An exposed strand edge poses a mixed chemical problem: a binder has to satisfy backbone hydrogen-bonding groups, cover greasy side chains and accommodate the charges around them. The target here was such a site on an MBL fold metallo-hydrolase from Jeotgalibaca porci, and the binder was a nanobody. All structures and outcomes came from computation, not from experiment.

Target sequence: PFRISFLKTLHPVPCYALEIIEITTGKKLVFTADSGYLADFVSFSKDADVLLADTNFFQGQEGHKVHMTSYEVGNIAKEAKVQKLILTHLPPSGEWEKLLEEAKEAAGDVVVQLAEKDLQIII

Starting nanobody: QVQLVESGGGLVQAGGSLRLSCAASRRDDSIDAMAWFRQAPGKEREFVAKIWVRTGYPTYGDSVKGRFTISRDKGKNTVYLQMDSLKPEDTAVYYCAALQIIIGPHPRGPNDYWGQGTQVTVSS

Predicted complex (target, then binder):
């Protein structure tokens, strides 16, 4: 069974991030949904096994009120001590390897990868 | 398959200490974390502690923070739970687990492994 909890995000329409806990094992997955940066994401994502984060911007555009940058999501992952970070809601311009490298630099020891079609997560 | 065998349980007075061990039958590089859970009679299984294999980073359940320490032997397939300042409420069967988080295009289902448990009894 799963327990699902919500955090309201920074977004022009009502939007909520999800915390999903697999009760038997305590495995924790967090999905930010659409959001600009919130310091609350650090506590919400604390010790998560997987963080899926809205990463629509490259480093340098911090503080946007709709989406986060690679730098912001990498820092959230590092500070929350998550084990794996998956970048989603990727920039439409492409250049996703650049985005990935920026997030890896910010994330320290956290394993970082891009979301992609047909990628599956089993917890 | 990985088999997990717990040891180190027993009877101890409140305020005392015990150290649990969990030996894995072989190394399995797909295991992401080793963990301890506990279950008292009539209660649901409760998370106690987890340690990430790759980084050694530990996490703890709220009821044991500051009193219990999870660690592992870097050269062996063994994880430990040091339990200090024990309380009667810590009385339970303690289970070791090996946990996977699988991410990929064609994943197999999770291969979580569980030990048989070791009894810890804390008398008042």
């Amino acid at each position: 069974p799963f327990r699902i909890s919500f955090l309201k995000t920074l977004h022009p329409v009502p939007c909520y991030a999800l915390e999903i806990i697999e009760i038997t094992t305590g495995k924790k997955l967090v999905f930010t949904a659409d959001s600009g940066y919130l310091a609350d994401f650090v506590s919400f994502s604390k010790d998560a096994d997987v963080l899926l984060a809205d990463t629509n911007f490259f480093q340098g555009q911090e503080g946007h009120k709709v989406h986060m940058t690679s730098y912001e999501v990498g820092n959230i992952a590092k500070e929350a001590k998550v084990q794996k970070l998956i970048l989603t809601h990727l920039p439409p311009s492409g250049e996703w390897e650049k985005l990935l490298e920026e997030a890896k630099e910010a994330a320290g020891d956290v394993v970082v990868q891009l979301a992609e079609k047909d990628l599956q997560i089993i917890i | 398959q990985v088999q997990l065998v717990e040891s180190g349980g027993g009877l101890v007075q409140a305020g005392g200490s015990l150290r649990l061990s969990c030996a894995a039958s072989r190394r399995d590089d797909s295991i992401d974390a080793m963990a301890w859970f506990r279950q008292a009679p009539g209660k649901e299984r409760e998370f106690v502690a987890k340690i990430w294999v790759r980084t050694g980073y530990p996490t703890y359940g709220d009821s044991v923070k500051g009193r219990f320490t999870i660690s592992r032997d870097k050269g062996k397939n063994t994880v430990y739970l040091q339990m200090d300042s024990l309380k009667p409420e810590d009385t339970a069967v303690y289970y070791c687990a090996a946990l996977q988080i699988i991410i990929g295009p064609h994943p197999r289902g999770p291969n979580d492994y569980w030990g048989q448990g070791t009894q810890v009894t804390v008398s008042s």

Residues are numbered sequentially along each chain, without an antibody scheme. At the start, CDR3 paired with the backbone of target Q120 and I122, while CDR2 faced a polar patch around target D47, D49 and Q83. Each step modified the incumbent, the best design so far.

## Step 1: T55N and I102R

T55N in CDR2 and I102R in CDR3 came out ahead in the prediction and were carried forward. Binder T55 had no stable partner, whereas N55 brushed target Q83 and D109. R102 kept the backbone hydrogen bond to target I122, which did not require isoleucine. Binder R54 gained a hydrogen bond to target Q83, perhaps offsetting a lost salt bridge between binder D32 and target K84.

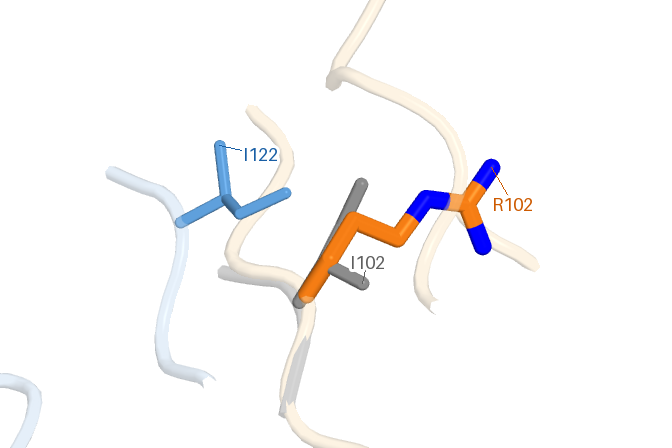
I102R beside target I122, with the old side chain gray, the new one orange and target residues blue. Throughout, dashed lines are the polar contacts of just the one model drawn; the text counts only contacts that most of the models share.

## Step 2: L99Y and I101F

L99Y and I101F, both in CDR3, brought a large predicted loss. The leucine had rested against target T25 and K27, and the isoleucine against K27, D49 and I123. The variant could not be placed reliably, so crowding by the aromatic rings was only a possible explanation.

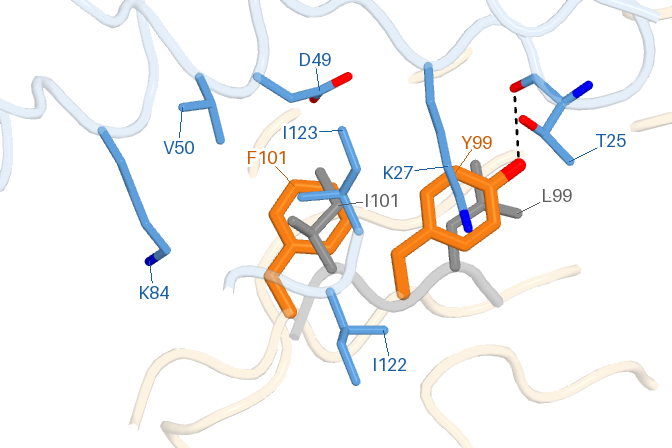
L99Y and I101F near target T25, K27, D49 and I123.

## Step 3: R54I and G104H

R54I in CDR2 with G104H in CDR3 was expected to reduce affinity. Arginine had hydrogen-bonded to target Q83 and the D109 backbone while lying against V111. Isoleucine, with no side-chain donor, merely grazed Q83 and V111. H104 preserved the backbone bond to target Q120, making position 54 the likelier cause.

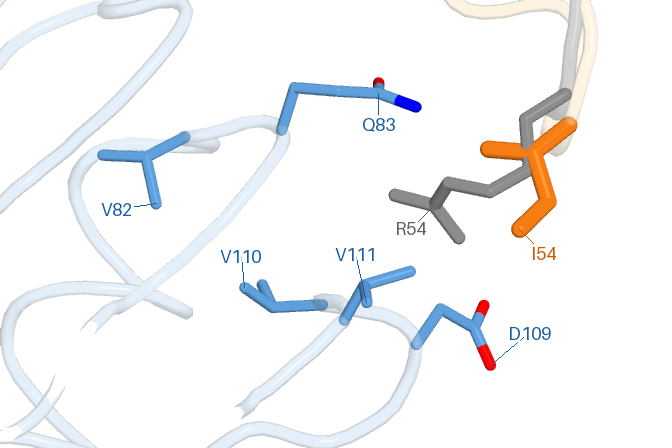
R54I near target Q83, D109 and V111.

## Step 4: I101R and I103W

With I101R and I103W in CDR3, the nanobody was far less likely to bind, by the model, and no dependable pose emerged. Binder I103 had nestled among target L119, I121 and K84. Tryptophan may have fitted poorly there, and R101 may have brought unwelcome charge near target K27.

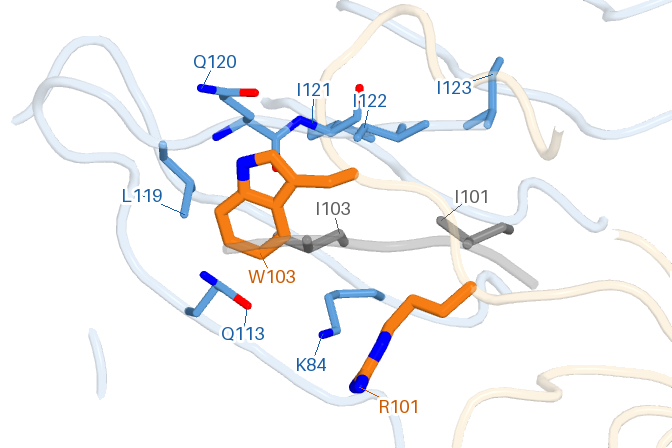
I101R and I103W laid onto the incumbent's pose, near target K84, L119, I121 and I123.

## Step 5: Y57H and P58T

The CDR2 changes Y57H and P58T gave a predicted gain and entered the incumbent. Histidine, like tyrosine, hydrogen-bonded to target D47 and leaned on K81, while neither residue at 58 made lasting contact. Binder P110 picked up target I123, and binder I103 lost target I86. These small shifts did not clearly explain the gain.

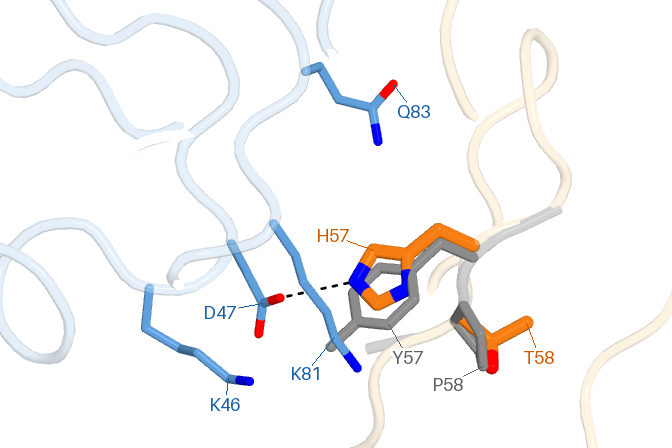
Y57H and P58T near target D47 and K81.

## Step 6: I101V and I103H

I101V together with I103H fell far behind in the prediction, leaving no trustworthy pose. Valine shortened the side chain facing target D49 and I123, while histidine introduced a polar ring where isoleucine had met target L119 and I121. This step alone could not separate their effects.

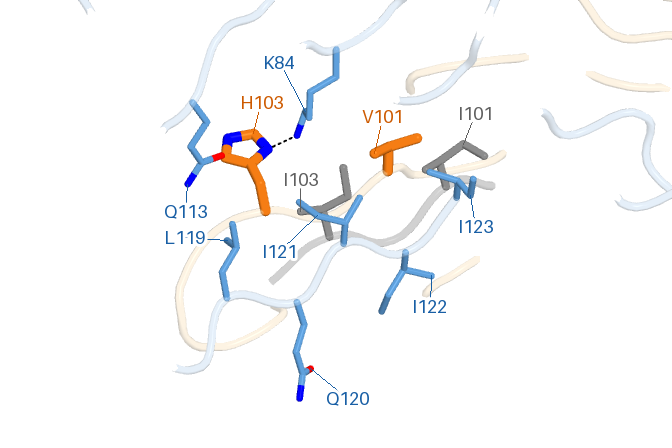
I101V and I103H near target K84, L119, I121 and I123.

## Step 7: R54K and N55K

A predicted loss followed R54K and N55K. K55 reached target D109 and bonded to its backbone, but K54 held none of arginine's contacts with target Q83, D109 or V111. Positive charge alone seemed insufficient, plausibly because arginine's flat guanidinium group can donate hydrogen bonds across a wider span.

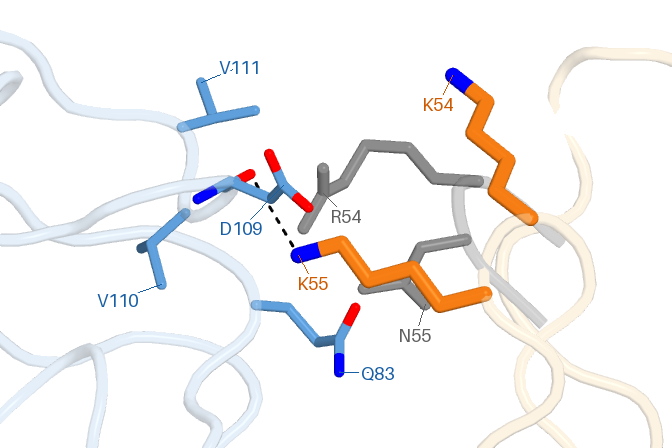
R54K and N55K near target Q83, D109 and V111.

## Step 8: R54G and G104E

R54G and G104E were expected to reduce affinity sharply. Glycine gave up all of arginine's contacts, and binder P110 left target I122 and I123. E104 retained the backbone bond to target Q120. New interactions, including a restored salt bridge from binder D32 to target K84, apparently did not compensate.

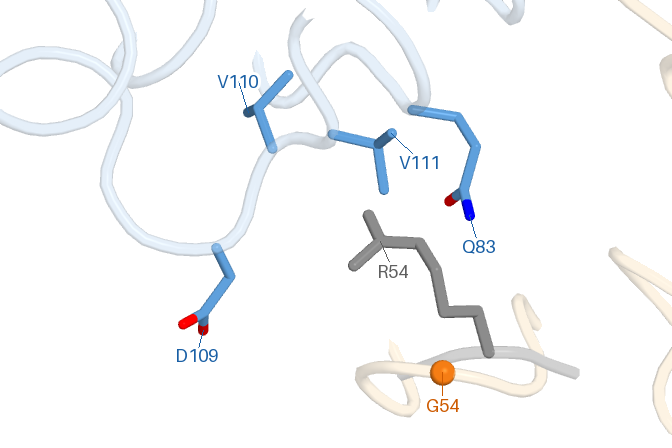
R54G near target Q83, D109 and V111.

## Step 9: G104S and P110R

The CDR3 pair G104S and P110R came out about level in the prediction, so the incumbent stayed. Serine maintained the backbone bond to target Q120, but arginine lost proline's contact with target I122 and I123. Gains elsewhere, such as binder I103 reaching target V50, may have balanced this.

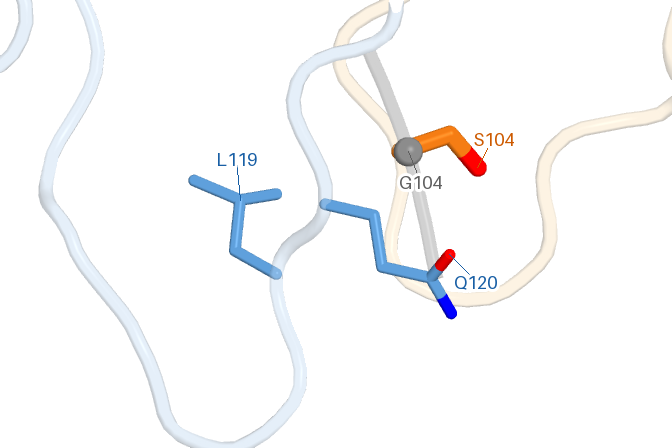
G104S beside target L119 and Q120.

## Step 10: R54G and L99V

Combining R54G with L99V produced a steep predicted loss. Position 54 again lost its partners, and the shorter valine let go of target T25 and only skimmed K27. Binder Q100 lost its backbone bond to K27, and binder P110 disengaged, suggesting that both loops had loosened.

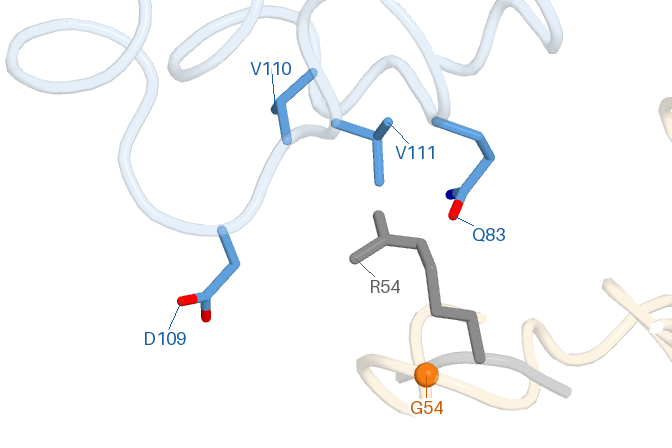
R54G near target Q83, D109 and V111.

## Step 11: L99G and I103L

By the model, L99G and I103L made binding much less likely, and the pose was uncertain. Glycine removed the side chain covering target T25 and K27. Leucine kept position 103 hydrophobic but shifted its branch point, which could matter against target L119 and I121.

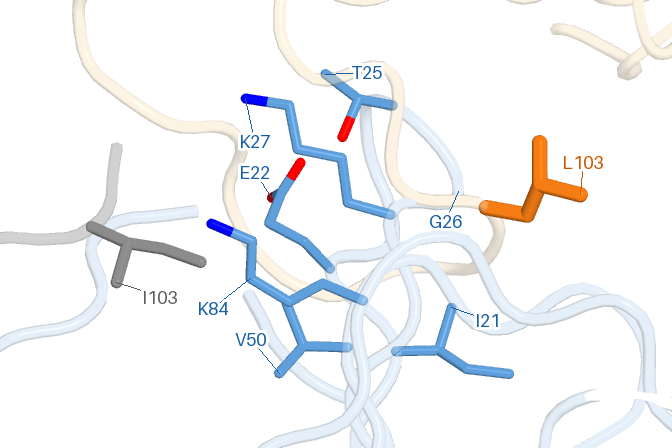
I103L laid onto the incumbent's pose, with target K27, V50 and K84 among the residues drawn.

## Step 12: W52R and H57Y

W52R in CDR2 and the reversion H57Y came out behind in the prediction. R52 kept tryptophan's contact with target Q83 and added a bond to the K81 backbone, while Y57 still bonded to target D47. However, binder R54 lost its bonds to Q83 and binder L99 slipped off target T25, so the new bond may have come at the expense of better contacts.

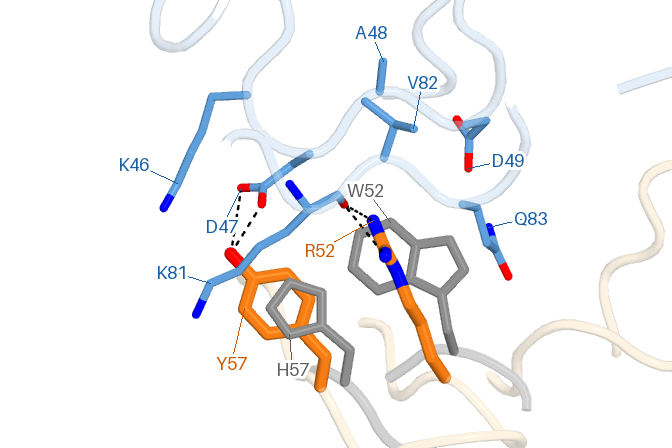
W52R and H57Y near target D47, K81 and Q83.

## Step 13: I101V and G109P

I101V and G109P in CDR3 were expected to enhance affinity, and both were kept. Valine lost target K27 but stayed against D49 and I123. Proline, like glycine, hardly met target I122, though it may have stiffened the loop. Binder W52 gained contact with target D47, and binder T59 a hydrogen bond to it. Since V101 was tolerated here, I103H became the likelier culprit in step 6.

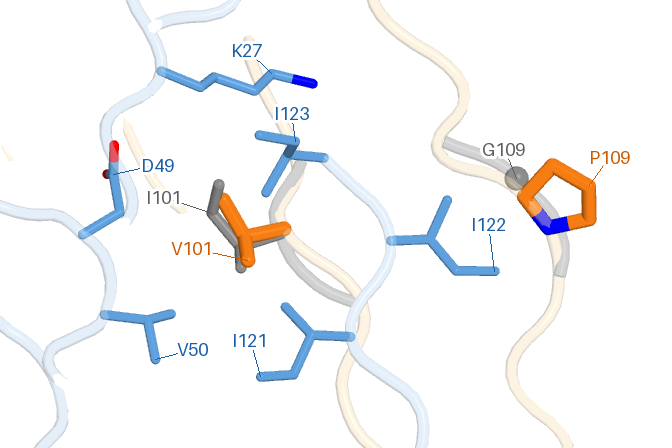
I101V and G109P near target K27, D49, I122 and I123.

## Step 14: H57I and P109M

The prediction put H57I and P109M far behind. Methionine made fuller contact with target I122. Isoleucine still touched target K81 but could not replace histidine's hydrogen bond to D47. Binder T59 also lost its bond to D47, and binder R54 some of its bonds, suggesting that added hydrophobic contact did not repay a weakened polar network.

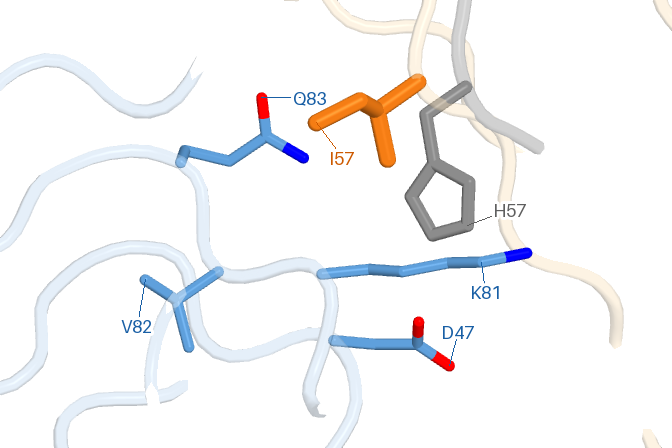
H57I near target D47 and K81.

## Step 15: R54G and L99A

R54G paired with L99A led to a large predicted loss, with no credible pose. The changes removed the arginine bridging target Q83 and D109 and trimmed the leucine covering target T25 and K27, probably weakening separate anchors at once.

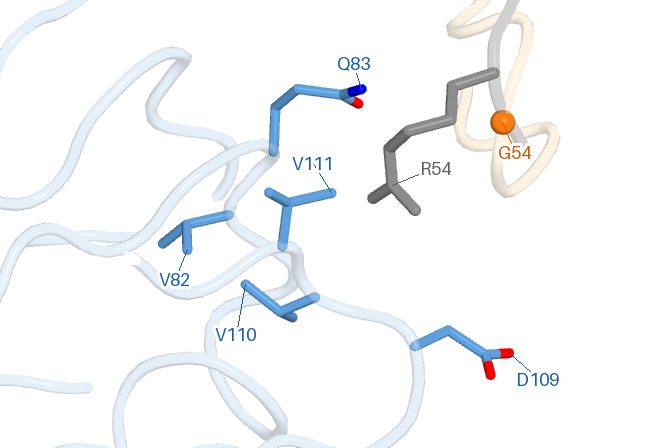
R54G near target Q83, D109 and V111.

## What the predictions favored

The best design came from step 13 and carried T55N, Y57H, P58T, I101V, I102R and G109P. It had a confidently modelled interface and came out far ahead of the start in the prediction.

Final nanobody: QVQLVESGGGLVQAGGSLRLSCAASRRDDSIDAMAWFRQAPGKEREFVAKIWVRNGHTTYGDSVKGRFTISRDKGKNTVYLQMDSLKPEDTAVYYCAALQVRIGPHPRPPNDYWGQGTQVTVSS

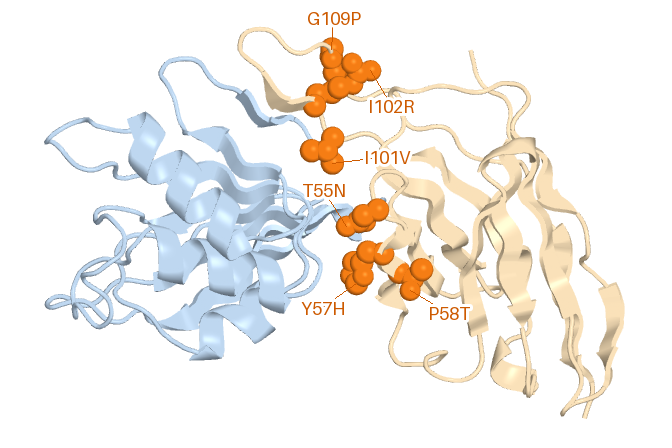
The final complex, with the target pale blue, the binder pale orange and changed side chains as orange spheres.

Because changes came in pairs, individual preferences remained inferences. In CDR3, the predictions favored backbone pairing from binder positions 102 and 104 to target I122 and Q120, with some freedom in those side chains. They favored aliphatic residues alongside: leucine at 99 against target T25 and K27, valine or isoleucine at 101 against I123, and isoleucine at 103 against L119 and I121.

In CDR2, they favored arginine at 54 and asparagine at 55 for target Q83 and D109, and hydrogen-bonding side chains at 57 and 59 for D47. Salt bridges from binder K50 to target D49 and from binder D112 to target K27 persisted, untested.

The changes to avoid, by the model, were replacing R54, L99 or I103, enlarging position 101, and removing the hydrogen-bonding group at 57.